# Substitutions in a minibinder against a DUF3168 protein

The target is a DUF3168 domain-containing protein from Sphingomonadaceae.

Target sequence: MMFADVAAEIALAFSGAGLGAYFDAEARWPGQPVTDDGGSIVTPGTPIVLPCSVQVDAVTEAMRGDADYRDRDVRLLVLRSTLGGDLDTDAVVQVLAGPHEGAWSLQSVSGDPMGVYWECRGRRA

Starting minibinder: QRKKRRFIVESEQDLFIEAVKQLGEDSDANNPDYILELELPKGGKLVSLYRDENGKLIVEVEKL

Predicted structure:
Amino acid sequence: MMFADVAAEIALAFSGAGLGAYFDAEARWPGQPVTDDGGSIVTPGTPIVLPCSVQVDAVTEAMRGDADYRDRDVRLLVLRSTLGGDLDTDAVVQVLAGPHEGAWSLQSVSGDPMGVYWECRGRRA
Amino acid sequence: QRKKRRFIVESEQDLFIEAVKQLGEDSDANNPDYILELELPKGGKLVSLYRDENGKLIVEVEKL
């Protein structure tokens, strides 16, 4: 049994029951610009953009213990089944609507052992 | 009467995480005779998950 399949099924059932707000989002990585020998940009980078679904909640006690923790940091859970690639701290998660709308830089990214989500400490960018 | 497993969770994110963990790890939890209960004291909710005879996942929310 694959956890990703179970996670998708549960997410659908929870949505139908009014549980757990999942927000449409995009994981965005900056592109790599091409520069000449003088440092001038010849070709602008194209960002890599992958759609995903996220939950936003309060940080964990472990996250509060991080040396760079800030009071407005949040816990972002990015559902792996909705993201077509791996997540890392180079990405910005853009929440597209709702009370958490906006850009969230990722201060930490951890994958769970079951391969269901990326757990992130997010900060308004 | 169905077999029940009850867990206490601290957030709505943990509801989802625990549900995935239990239904993904335990084949008996997918049996029609089982009910998974996830209690969220914050907000006073009890969430019950079980499968009907056709294997459809049913989610019920009860205020405590």

All structures and outcomes described here are computed predictions, and none has been checked in the laboratory.

## 1. Q13D and L57F

Pairing Q13D in the binder's first helix with L57F in its fourth strand gives a variant that scores far below the starting design. Originally, binder Q13 rests against target Q55, D57 and L77, while binder L57 meets target E9 and I10.

The variant cannot be placed reliably on the target, so its contacts are unknown. An aspartate may be repelled by target D57, and a phenylalanine may be too bulky for the leucine's space, but the two effects cannot be separated. Neither substitution is kept.

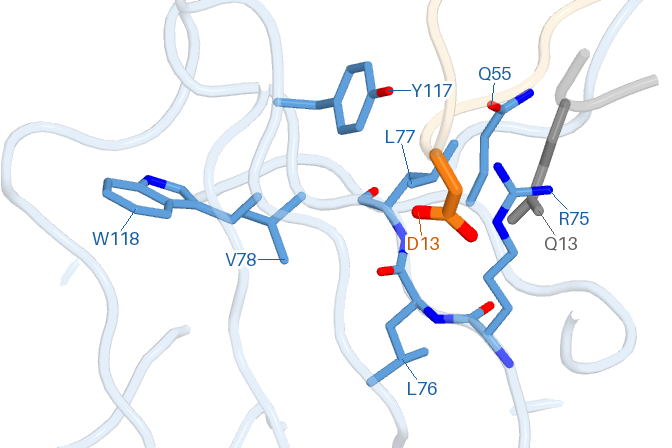
Q13D, with the variant overlaid on the earlier design's pose, showing the old side chain in gray, the new one in orange and target residues including Q55, R75 and L77 in blue. The close-ups each come from a single predicted structure, whose polar contacts are dashed; the text counts only contacts that most of the models share.

## 2. L23R

L23R, further along the first helix, is expected to hurt badly. The leucine makes a nonpolar contact with target I10, whereas with arginine no dependable binding arrangement emerges. A charged group is probably a poor partner for this hydrocarbon surface. The starting design remains the best so far.

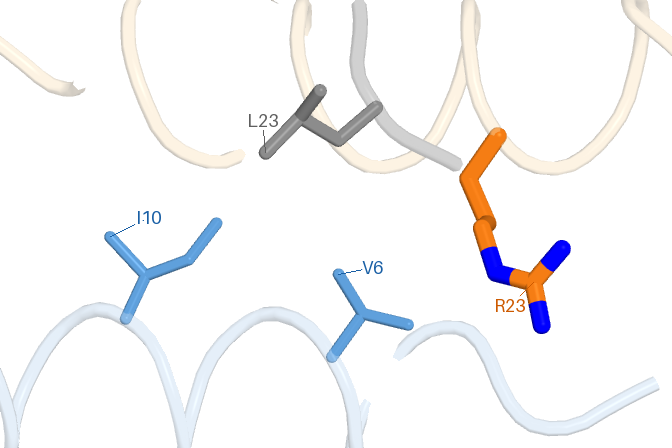
Binder L23R beside target V6 and I10.

## 3. E25K

With E25K, a charge reversal in the first helix, the design scores about level with the start. The glutamate lies against target F3, and the lysine finds no lasting partner on the target. That contact therefore seems to contribute little. E25 is retained.

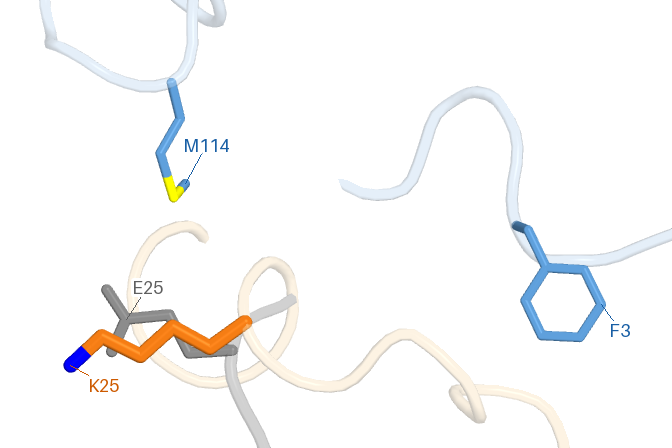
Binder E25K with target F3 and M114.

## 4. E12Y

The substitution E12Y, at the beginning of the first helix, scores above the starting design. The glutamate's hydrogen bond to the backbone of target G20 gives way to tyrosine packing against target L19 and G20. A broad ring plausibly suits this spot, since it can cover both a leucine and the exposed backbone of a glycine.

Elsewhere, binder A19 reaches target F14 and binder V20 reaches target M114, while binder F16 and V59 part from target Y22 and A17, respectively. E12Y is carried forward.

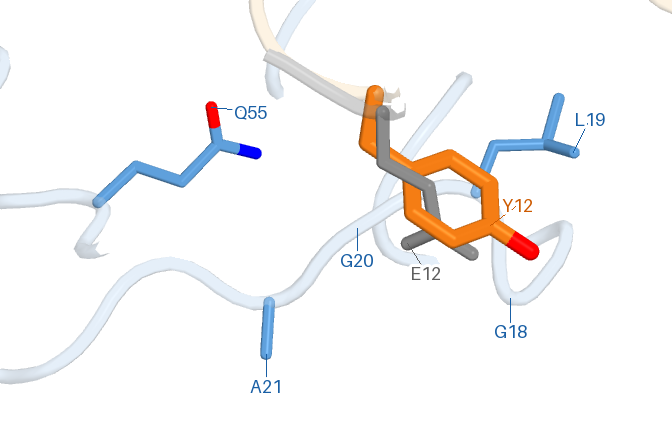
Binder E12Y near target G18, L19, G20, A21 and Q55.

## 5. V61L

V61L, in the fourth strand, is far inferior by the score to the best design so far. Both valine and leucine touch target L19, so the local partner does not explain the drop.

Although some packing is gained elsewhere, binder Q13 loses its hydrogen bonds to the backbone of target Q55 and R75, and binder L15 leaves target L19. The longer side chain may nudge the whole binder out of its preferred seat. V61 stays.

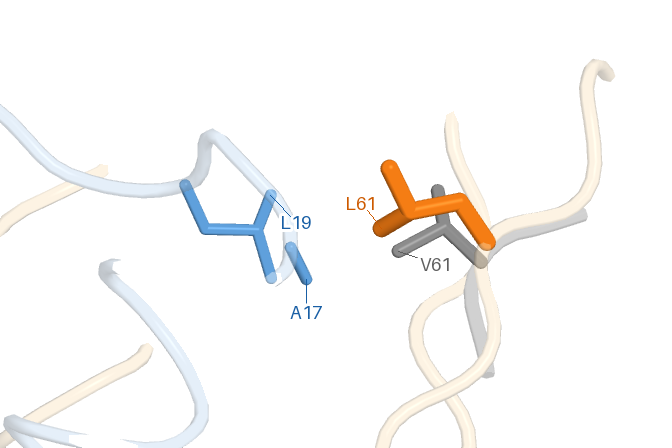
Binder V61L next to target A17 and L19.

## 6. V47I

Making V47I in the third strand is expected to hurt considerably. Isoleucine meets target L19 just as valine does, yet binder Q13 again loses its bonds to the target backbone, and binder V20 separates from target M114. Renewed contacts with target Y22 and A17 do not appear to compensate.

Together with V61L, this suggests that the strands have little spare room near target L19, even for one more carbon. The substitution is dropped.

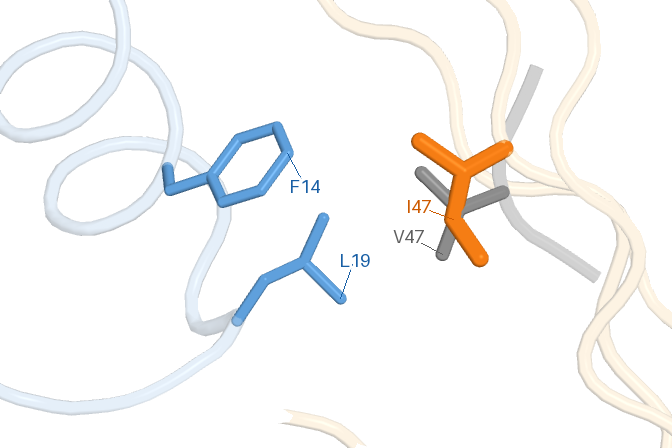
Binder V47I with target F14 and L19.

## 7. L23M and Y34H

A variant combining L23M in the first helix with Y34H in the second strand is superior by the score. Methionine preserves the leucine's contact with target I10, and neither residue at binder position 34 engages the target consistently. New packing joins binder K21 to target M114, binder V47 to target F14, and binder L49 to target I10.

Methionine is flexible and, unlike the arginine tried earlier, nonpolar, so it may let the surfaces settle together. Y34H could also act indirectly through the binder's fold, and neither can be credited alone. Both are carried forward with E12Y.

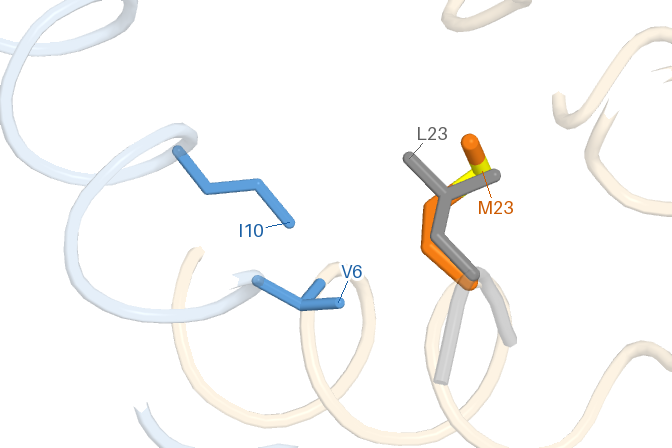
Binder L23M beside target V6 and I10.

## 8. Q13A

Q13A shortens a side chain in the first helix and scores far above the best design so far. The glutamine looks well connected, with hydrogen bonds to the backbone of target Q55 and R75 and to the R75 side chain. Alanine gives these up but still fits against target D57, R75 and L77.

The binder's own backbone at position 13 now bonds to target Q55 and D57, and binder S11 gains a hydrogen bond to D57. A likely reading is that the small methyl group lets the start of the helix nestle against these polar groups. A side chain can thus be worth trimming even when it forms hydrogen bonds. Q13A is kept.

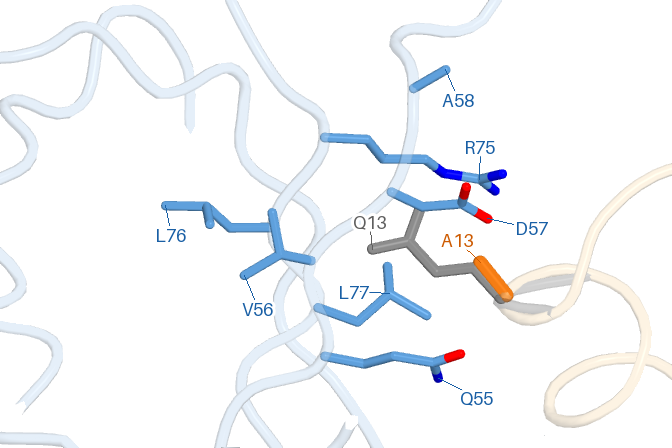
Binder Q13A among target residues including Q55, D57, R75 and L77.

## 9. L15W

L15W, in the first helix, scores far below the design that now carries A13. Tryptophan touches target F14 and L19, as leucine does. The binder's strands make new contacts with target A13 and A17, while binder L49 loses target I10. The large ring may be forcing the surrounding packing to rearrange. Leucine is retained.

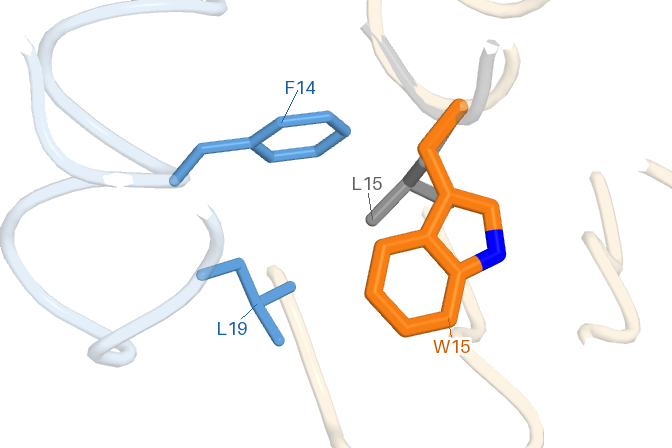
Binder L15W with target F14 and L19.

## 10. I17V and V20S

Together, the first-helix substitutions I17V and V20S are expected to hurt severely. Binder I17 spans target L77 and Y117, but valine reaches only Y117. Binder V20 sits against target A7, M114 and V116, whereas serine merely grazes A7, I10 and V116. The backbone bond from binder A13 to target D57 also disappears.

Both substitutions remove hydrocarbon from a largely nonpolar region, which probably leaves it underfilled. Their separate costs are unknown, and neither is adopted.

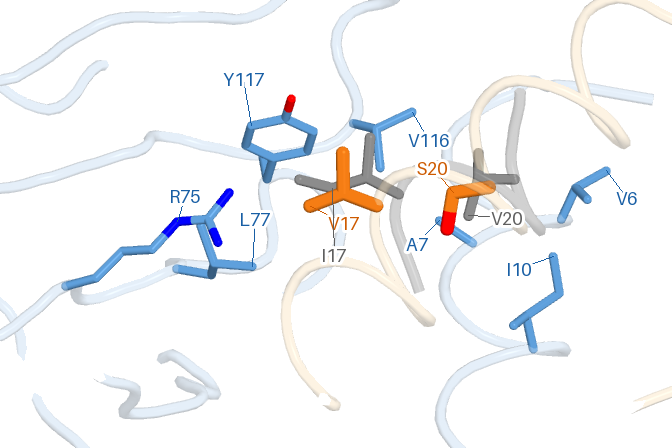
Binder V20S and I17V with target residues including A7, I10, L77, V116 and Y117.

## 11. L15F

By the score, L15F in the first helix is far inferior to the best design so far. Phenylalanine keeps the leucine's contact with target F14 but misses L19. Along the helix, binder A13, I17 and A19 lose their packing with target R75, L77 and F14, respectively.

The strands gain the same contacts as with tryptophan, hinting that both rigid rings disturb a fit that branched leucine allows. L15 stays.

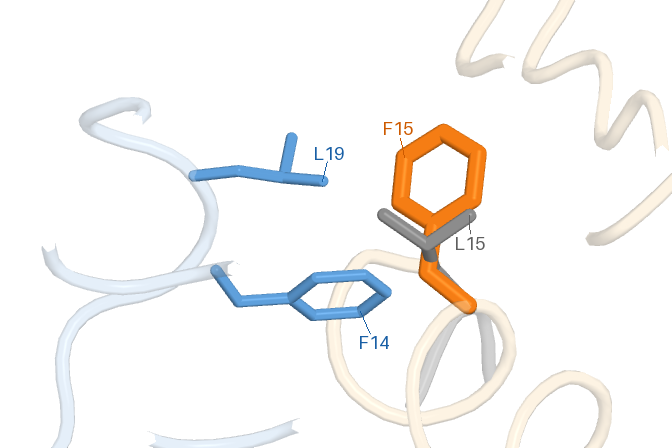
Binder L15F beside target F14 and L19.

## 12. L15K and V47T

The variant with L15K in the first helix and V47T in the third strand scores far below the best design so far. Both original residues cover target F14 and L19, and after the change the prediction offers no trustworthy placement. Burying a charge and a hydroxyl against this hydrophobic patch would probably be costly, though either could be responsible. Both are discarded.

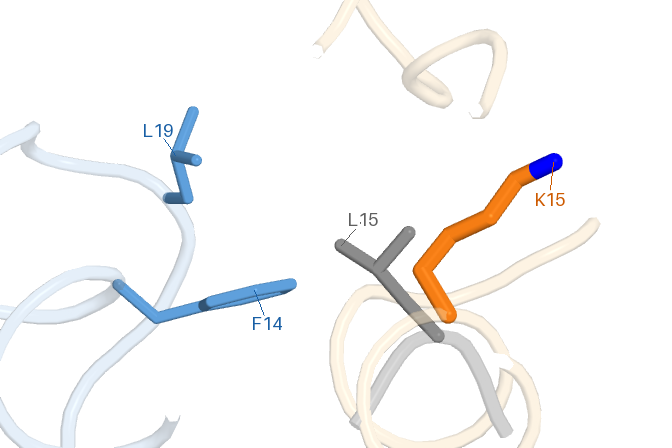
Binder L15K with target F14 and L19.

## 13. A13N

A13N, near the start of the binder's first helix, is expected to hurt a great deal. Asparagine forms a hydrogen bond to target Q55 and still touches D57 and L77. However, alanine's backbone bonds to target Q55 and D57 are gone, along with its packing against R75. As with glutamine, a larger polar side chain seems to obstruct the backbone's approach. Alanine is retained.

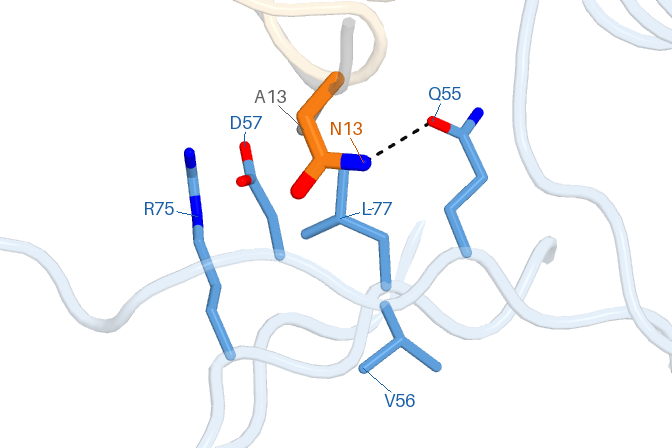
Binder A13N among target Q55, V56, D57, R75 and L77.

## 14. I17V and E25K

Combining I17V and E25K in the first helix yields a much inferior score. Valine again holds target Y117 but loses L77, lysine gives up target F3, and binder L49 slips off target I10.

Because E25K alone makes little difference in the starting design, suspicion falls on the carbon removed at position 17. This remains an inference, as the background has changed. Neither substitution is carried forward.

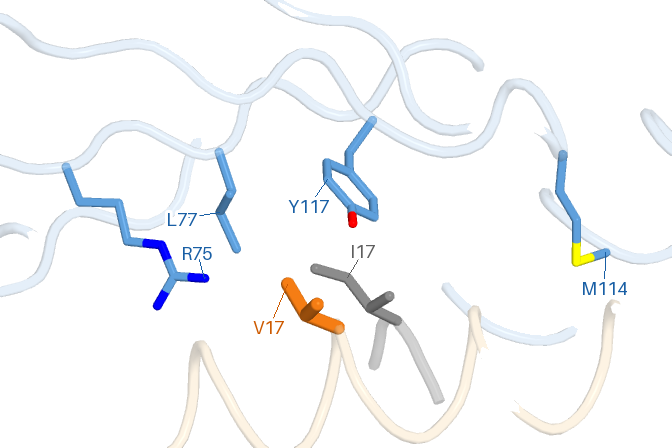
Binder I17V near target R75, L77, M114 and Y117.

## 15. F16Y and V59L

F16Y in the first helix, paired with V59L in the fourth strand, scores far below the best design so far. Binder F16 occupies a nonpolar pocket formed by target A7, I10, A11 and L79. Tyrosine hydrogen-bonds to the A7 backbone and adds target F14 and Y22. At binder position 59, leucine extends the valine's contact with target F14 to A13 and L19.

Despite these additions, binder A13 loses its backbone bond to target D57 and its contact with R75, and binder V20 leaves target M114. Extra bulk at either site may displace the helix. The pair is rejected.

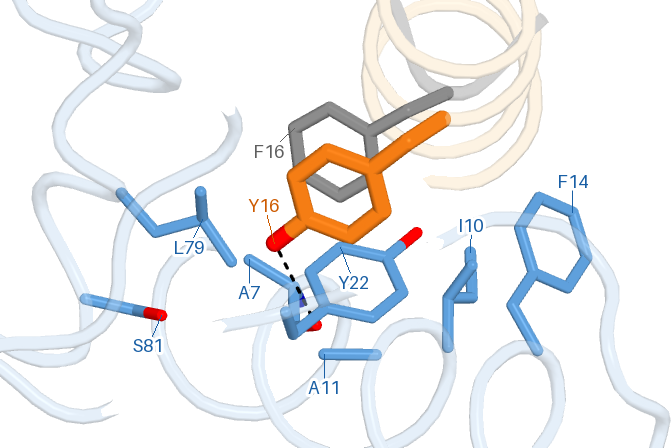
Binder F16Y with target residues including A7, I10, F14, Y22 and L79.

## 16. F16L

On its own, F16L is expected to hurt greatly. In this helix position, leucine retains target I10 and A11 but exchanges A7 and L79 for F14, V116 and Y117. Binder S11 and A13 both lose their hydrogen bonds to target D57. The smaller side chain probably fills the pocket differently and lets the helix shift. F16 stays.

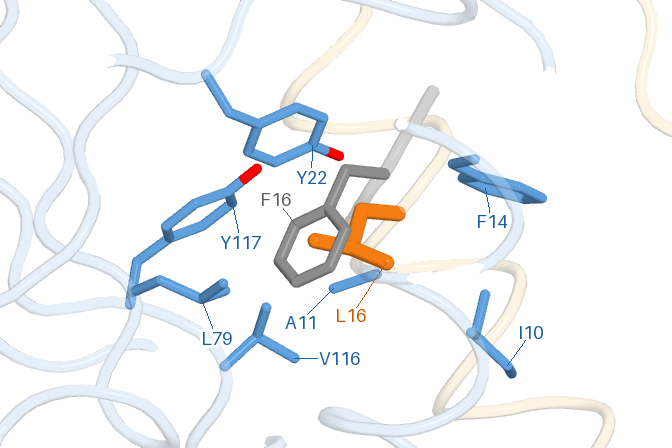
Binder F16L among target residues including I10, A11, F14, L79, V116 and Y117.

## 17. F16Y and L49F

With F16Y in the first helix and L49F in the third strand, the variant is far inferior by the score. Tyrosine again bonds to the backbone of target A7, while F49 keeps the leucine's contact with target F14 but loses I10.

Binder A13 and V20 lose the same contacts as in the other F16Y variant. This points to the added hydroxyl as a shared cause, although no variant isolates it. Neither substitution is kept.

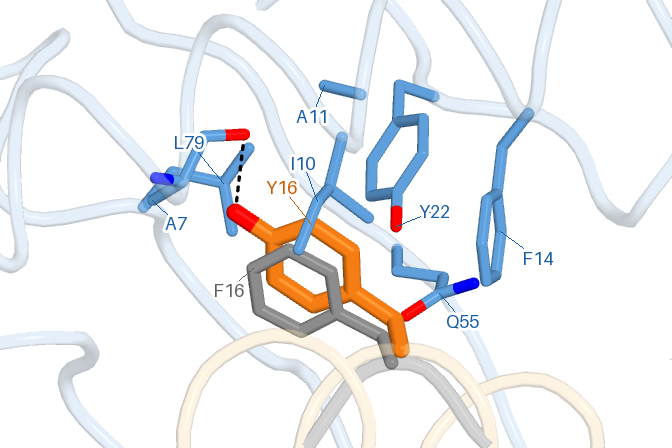
Binder F16Y near target residues including A7, I10, Y22, Q55 and L79.

## What the predictions favor

The best design overall is variant 8, which carries E12Y, Q13A, L23M and Y34H. It scores far above the start, and its interface is predicted with confidence.

Final sequence: QRKKRRFIVESYADLFIEAVKQMGEDSDANNPDHILELELPKGGKLVSLYRDENGKLIVEVEKL

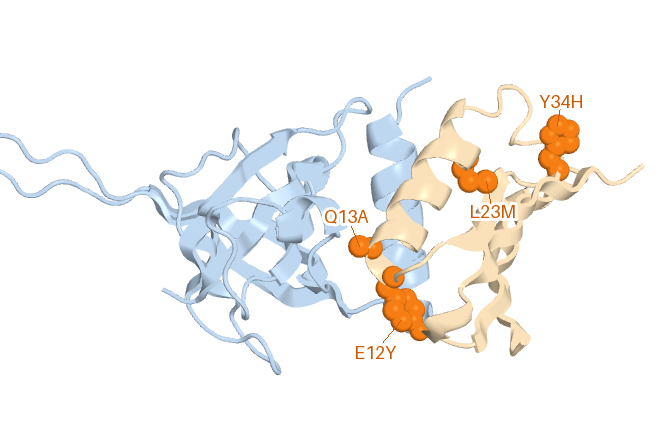
The whole final complex, with the target in pale blue, the binder in pale orange and the side chains that differ from the start as orange spheres.

The predictions favor a closely fitted, mostly nonpolar helix with polar contacts at its beginning. Alanine is preferred at binder position 13, apparently because it lets the backbone bond to target Q55 and D57. Binder S11 also bonds to D57, and binder D14 and R51 form salt bridges with target R75 and E9, respectively, though no variant tests these residues.

Along the binder's helix, the favored residues are tyrosine at 12 over target L19 and G20, leucine at 15 against target F14 and L19, and phenylalanine at 16 in the pocket reaching target L79. Isoleucine at 17, valine at 20 and methionine at 23 extend this hydrophobic face, with support mainly from paired substitutions. On the strands, the predictions favor valine at 47 and 61 beside target L19 and, less certainly, keeping binder L49, L57 and V59.

They disfavor larger polar residues at 13, aromatic rings at 15, leucine at 16, arginine at 23 and extra bulk on the contacting strands. Tyrosine at 16 and added polarity at 15, 20 or 47 also look unfavorable. For this target, predicted binding seems to depend more on side chains that keep the helix closely seated than on adding contacts.